A minibinder against a Paraprevotella leucine-rich repeat protein

The target was a leucine-rich repeat domain-containing protein from Paraprevotella.

Target sequence: MTDVNIPNSVTSIERSTFSYSTSLTNINIPNSVTSIGEQAFYNCTRLTDINIPNSVTSIERSTFYSCTSLTNINIPNSVTSIGEQAFYNCDNLKSVYMNASTPPSVGDQAFHNISDLTIYIPRGSYTAYWLSYWGNYNLVEYDPTDIQGVTTSAHNGAEKYFSIDGRPLPGPCKGVNIIQDTDGKTRKAWIP

Starting binder sequence: DDDENEVIIIDLTPAFLAMLMARAREMGFEVEPGAAEDDEFVDRVLSRLYRLKRRARRERRRQ

The predicted pose of the binder on its target:
Amino acid sequence: MTDVNIPNSVTSIERSTFSYSTSLTNINIPNSVTSIGEQAFYNCTRLTDINIPNSVTSIERSTFYSCTSLTNINIPNSVTSIGEQAFYNCDNLKSVYMNASTPPSVGDQAFHNISDLTIYIPRGSYTAYWLSYWGNYNLVEYDPTDIQGVTTSAHNGAEKYFSIDGRPLPGPCKGVNIIQDTDGKTRKAWIP
Amino acid sequence: DDDENEVIIIDLTPAFLAMLMARAREMGFEVEPGAAEDDEFVDRVLSRLYRLKRRARRERRRQ
């Protein structure tokens, strides 16, 4: 079975339902589904295209363990947690698109055995993601309505920088800075 | 690492500092009252966190 359409009457995908479905390439999960159980797509080695419904609040333990053909995935803003080993051994996974401005929690080894993974995060969420577990990965800001767009943080070149004792700086310097915007308002910021 | 490094600027808002202090305790720092207003302490915590994140990124790239 290579393509599966789940009926709109289904509200949950039970634990291990598609485990070892090695011929599955595409699945359509309707928005009526509020729960996807542990290991639901365990070892779906040909799965390339999957949607997570906006009613799902957690990605459970090992849900996509060894989905070795998965190259990208969109995580809806309803998801607040990603379970242990959820994407373990998804070794072709290159891009994860986050939609939540508040970073979901991440279980142990969730993205283990994946090289060169980039986490795309909503514009304006960089600081929260950087502080969290997700900051261990390459973070790139994007507009969630523009899948091709890559948004990087850009400083305002007209801003003025000061040391914490108030001395003017030629630009952003390592450590804690006082930054003055063009309106004269100041804020403290840290620069690595 | 990345030759196209952008300038990373992390605003030290009260909300961020509260989260940072919680994170610092998890990392094993002794967080005294007023630590969030101690710029040298904040710099030490963030510097260690930044280095740990860069190391984790490099280790994944070696595969």

All structures and effects on binding described here were computed, and none was tested by experiment.

The first round introduced M19Q in the binder's first helix, and the variant was predicted to bind worse. Methionine had only grazed target L131, and the variant could not be placed reliably on the target, so the contacts left the loss unexplained. The starting design remained the parent sequence.

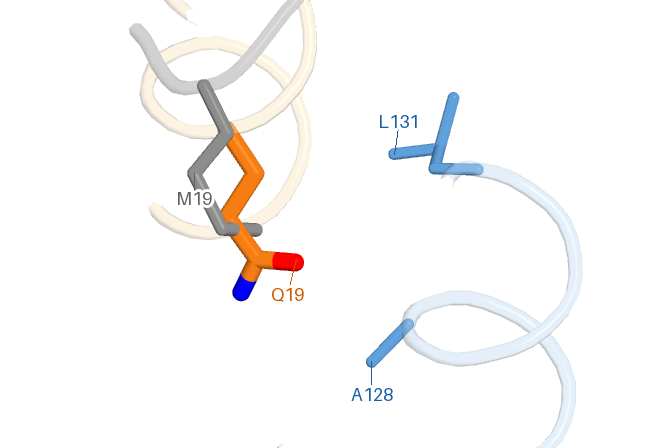
M19Q beside target A128 and L131, with the old side chain in gray, the new one in orange and target residues in blue. Throughout, dashed lines are the polar contacts of just the one model drawn; the discussion ignores those that don't recur across predictions.

In the second round, D11Y+L46F compromised predicted affinity and was discarded. Binder D11, in a loop, had formed a salt bridge with target R187, while L46, in the second helix, had rested against target W130 and W190. No dependable model of the complex emerged. Either the lost charge or the bulkier ring could have been responsible.

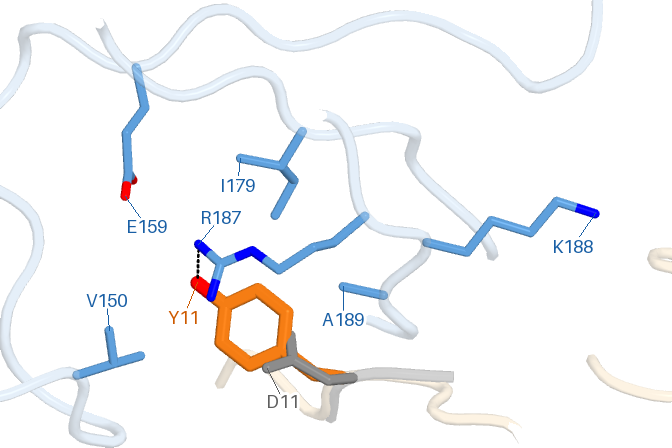
D11Y with nearby target residues, including R187, K188 and A189.

On the third round's prediction, L12V+D39Y would leave binding about the same. The shorter valine in the loop kept the backbone hydrogen bond to target K188 but no longer reached target V176 or W190. In the second helix, tyrosine replaced the salt bridge to target K188 with a hydrogen bond and packing. The parent sequence was retained.

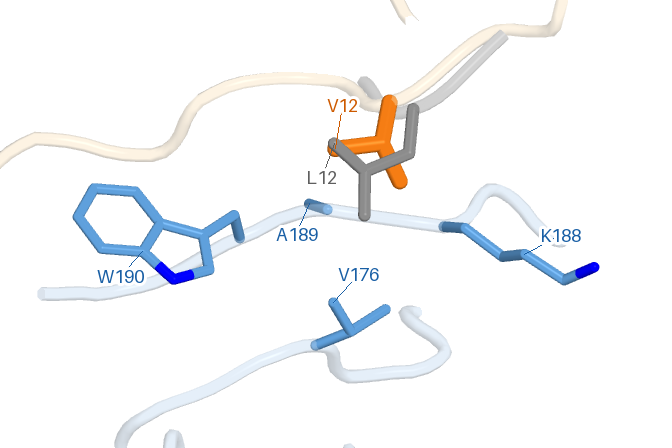
L12V among target V176, K188, A189 and W190.

Modeling in the fourth round suggested that, upon F16D, the binder gained affinity. Phenylalanine in the first helix had lain against target T127 and L131, whereas aspartate touched only T127. Binder R23 also lost contact with target L131, but binder I10 gained packing with target T127, and the backbone of binder D11 hydrogen-bonded to that threonine. Removing the large ring may have let the loop settle closer. The variant became the parent sequence.

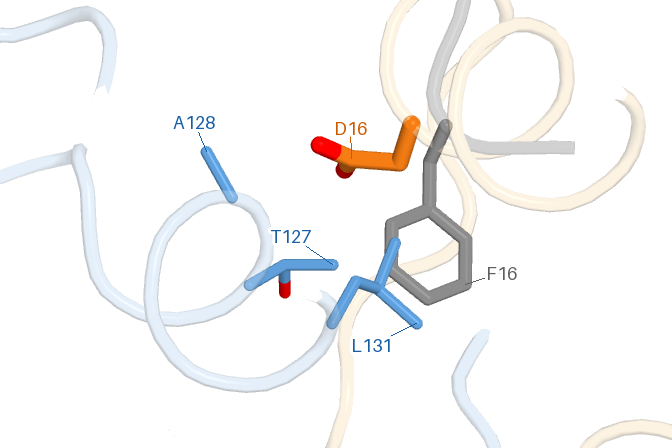
F16D beside target T127, A128 and L131.

Carrying D11N+D43G in the fifth round, the binder was expected to attach about as firmly as before. Asparagine held target R187 through a hydrogen bond in place of the salt bridge, and glycine in the second helix gave up a hydrogen bond to target W190. Neither acidic group appeared essential, although a new bond from binder R57 to the backbone of target Y137 may have compensated. The pair was not kept.

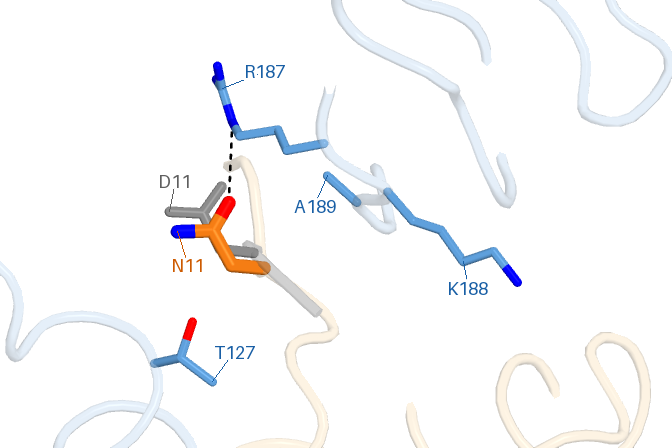
D11N with target T127, R187, K188 and A189.

The sixth round's variant, I10M+R57N, was predicted to bind about equally well and was set aside. Methionine reproduced isoleucine's packing against target Y126, T127, W130 and W190 and its backbone pairing with W190, suggesting that this aromatic patch accepted either hydrophobic side chain. Binder position 57, in the second helix, made only glancing contact before and after.

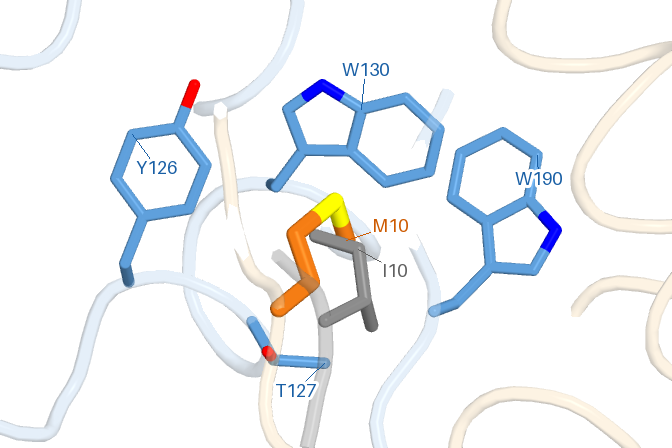
I10M among target Y126, T127, W130 and W190.

In the seventh round, the K53N mutation greatly boosted predicted affinity. Lysine in the second helix had hydrogen-bonded to the backbone of target W130 and S132 and leaned on W130 and G135. Asparagine kept only the G135 contact. Binder R23, however, now bonded to the backbone of target L131 and S132, and binder R57 packed against target Y137. The shorter, neutral side chain perhaps made room for arginine along this stretch of backbone. K53N joined the parent sequence.

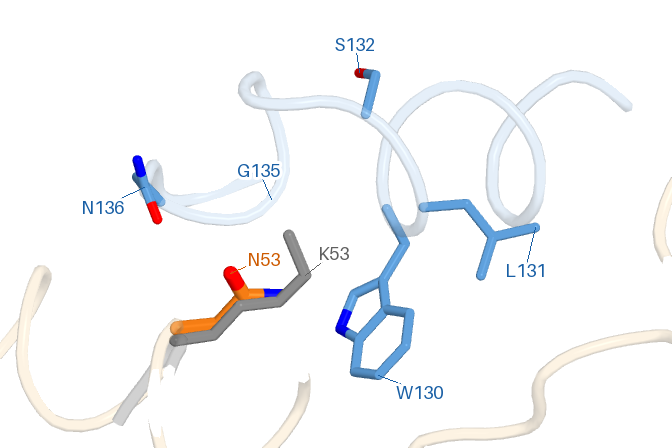
K53N with target W130, L131, S132, G135 and N136.

On the eighth round's prediction, I9S+L46Y would make binding far weaker, and the pair was dropped. Binder I9 had packed from the loop against target I179 and I191, and binder L46 against target W130 and W190. The variant had no trustworthy bound structure. Both mutations brought hydroxyl groups to hydrophobic contacts, a plausible cost that could not be assigned to either alone.

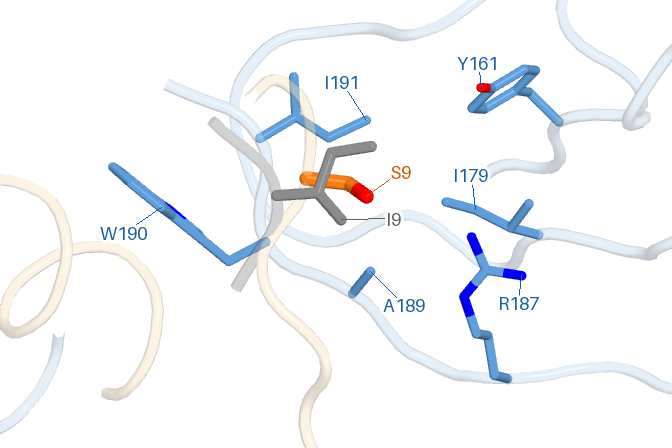
I9S with surrounding target residues, including Y161, I179 and I191.

In the ninth round, modeling suggested that the binder gained affinity upon D43S+R60L, both in the second helix. Serine lost aspartate's hydrogen bond to target W190. Leucine lost arginine's bond to the backbone of target N136 but stayed against target Y137. These contacts did not explain the gain, though shedding charged groups may have lowered the cost of displacing water. Both mutations entered the parent sequence.

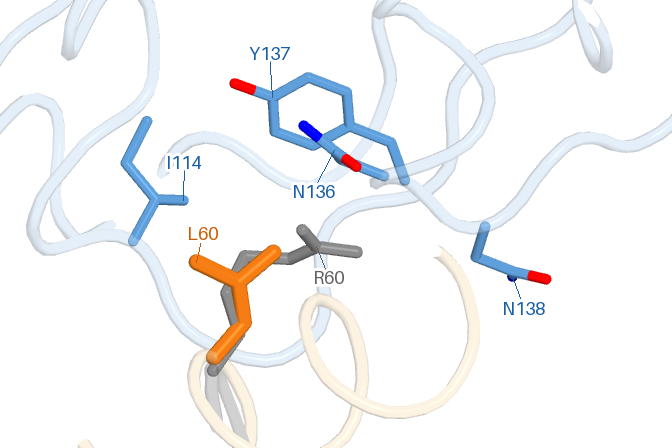
R60L beside target I114, N136, Y137 and N138.

Carrying L12S+E26R in the tenth round, the binder was expected to attach far less firmly. Leucine had nestled among target V176, K188, A189 and W190 and paired with the K188 backbone. Serine merely brushed target T127, and binder I8 and I9 lost hydrophobic contacts too. In the first helix, arginine preserved glutamate's hydrogen bond to target Y133, which made L12S the likelier cause, though an unproven one. Neither mutation was kept.

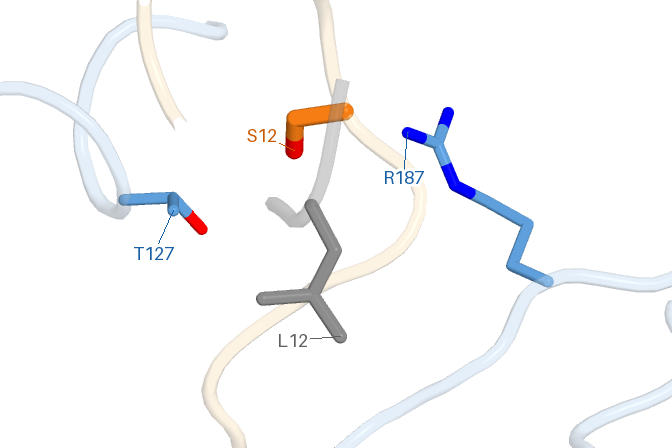
L12S near target T127 and R187, with the old binder laid onto the new pose.

The eleventh round tested L12V alone, and this variant was predicted to bind far worse. Valine kept the backbone bond to target K188 but lost target V176, while binder I9 lost target I179. Looser loop packing was at best a partial explanation, since the V176 contact had vanished harmlessly in the fifth and sixth rounds. Valine's tolerance in the third round may have depended on D39Y or on the earlier background. The parent sequence stood.

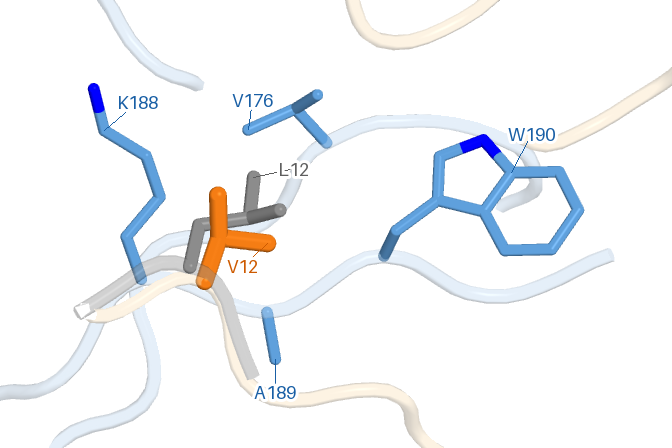
L12V with target V176, K188, A189 and W190.

In the twelfth round, the D39S mutation compromised computed affinity and was rejected. Aspartate had touched target V176 and formed a salt bridge with target K188, whereas serine only skimmed target I164 and V176. Together with the earlier tyrosine, this suggested that the position benefited from a side chain able to engage the lysine.

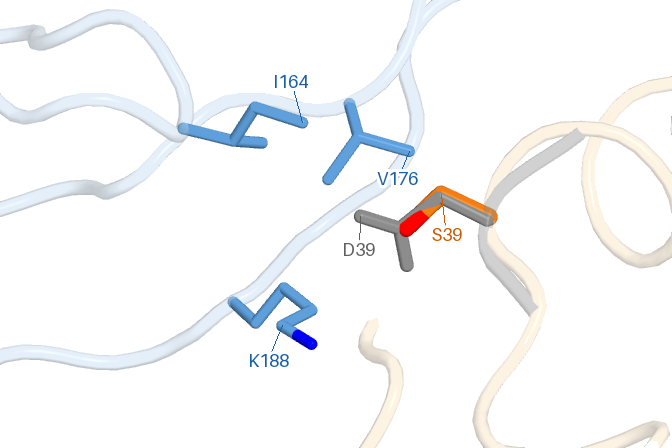
D39S beside target I164, V176 and K188.

On the thirteenth round's prediction, R23I would make binding much weaker. From the first helix, arginine had donated hydrogen bonds to the backbone of target L131 and S132 and lain against target Y133. Isoleucine, whose side chain cannot donate such bonds, only packed against target L131, and binder M19 and R57 also lost contacts. The result supported the idea that the arginine's bonds had contributed to the gain from K53N. The binder kept R23.

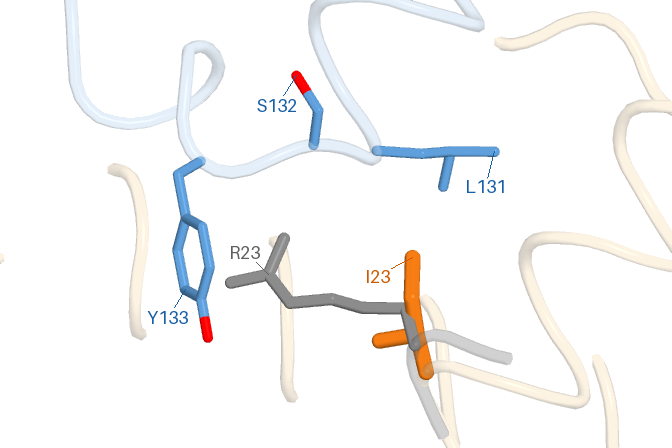
R23I with target L131, S132 and Y133.

Modeling in the fourteenth round suggested that, upon I10V+L12F, the binder lost much of its affinity. The loop slipped out of register. Binder V10 paired with the backbone of target K188 instead of W190, taking leucine's former place, while binder F12 moved to target T127 and L131. Binder I8 lost target P192, and binder I9 lost target I179 and I191. The ring may have fitted the leucine site poorly, but the mutations were not tested separately. Both were discarded.

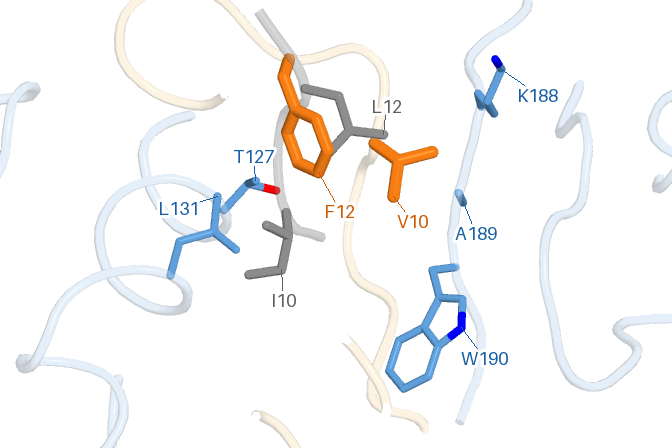
I10V+L12F with target T127, L131, K188, A189 and W190, the old binder laid onto the new pose.

Carrying L20V+L60G in the fifteenth round, the binder was expected to attach with about equal firmness. Valine in the first helix packed against target L131, which leucine had scarcely reached, while glycine surrendered the contact with target Y137. Either the changes offset each other or neither mattered much. The parent sequence was unchanged.

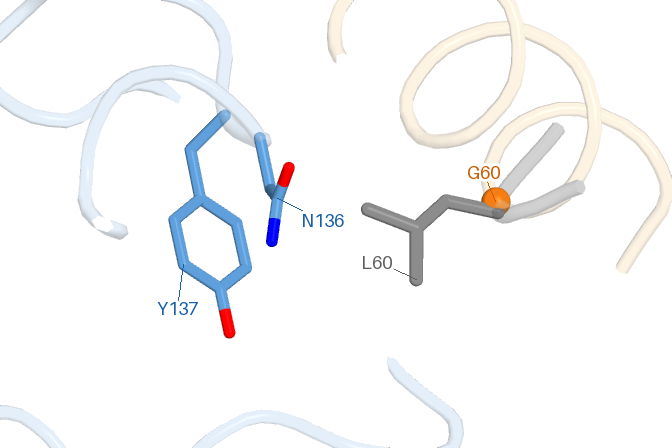
L60G beside target N136 and Y137.

The best design carried F16D+D43S+K53N+R60L and was predicted to bind far better than the starting design, with a confidently modeled interface.

Final binder sequence: DDDENEVIIIDLTPADLAMLMARAREMGFEVEPGAAEDDEFVSRVLSRLYRLNRRARRELRRQ

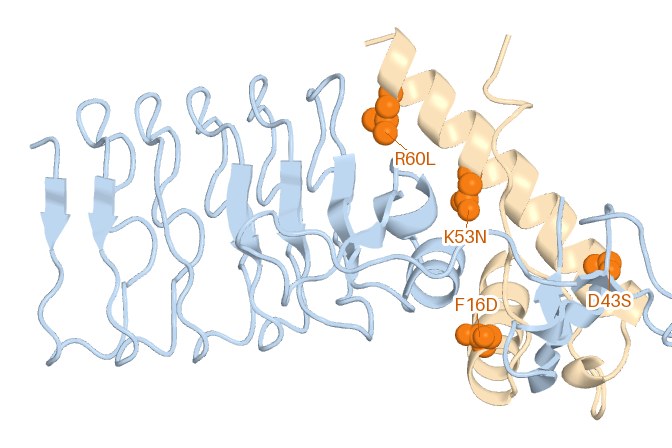
The whole final complex, with the target in pale blue, the binder in pale orange and the side chains that differ from the start as orange spheres.

Overall, the predictions favored a hydrophobic binder loop paired with the backbone of target K188 and W190. Leucine served best at binder position 12, isoleucine or methionine suited position 10, and I8 and I9 extended the packing. Binder L46, L49 and Y50 covered the neighboring surface around target W130. Among polar contacts, the predictions favored arginine at binder position 23, facing the backbone of target L131 and S132, and a partner for target K188, such as aspartate, at binder position 39.

They also favored aspartate over phenylalanine at binder position 16, asparagine over lysine at 53, and the combination of S43 and L60, even though each gave up contacts of its own. They disfavored isoleucine at 23, serine at 39, glutamine at 19 and valine alone at 12. On the weaker evidence of paired mutations, they also argued against serine at 9 or 12 and aromatic rings at 12 or 46.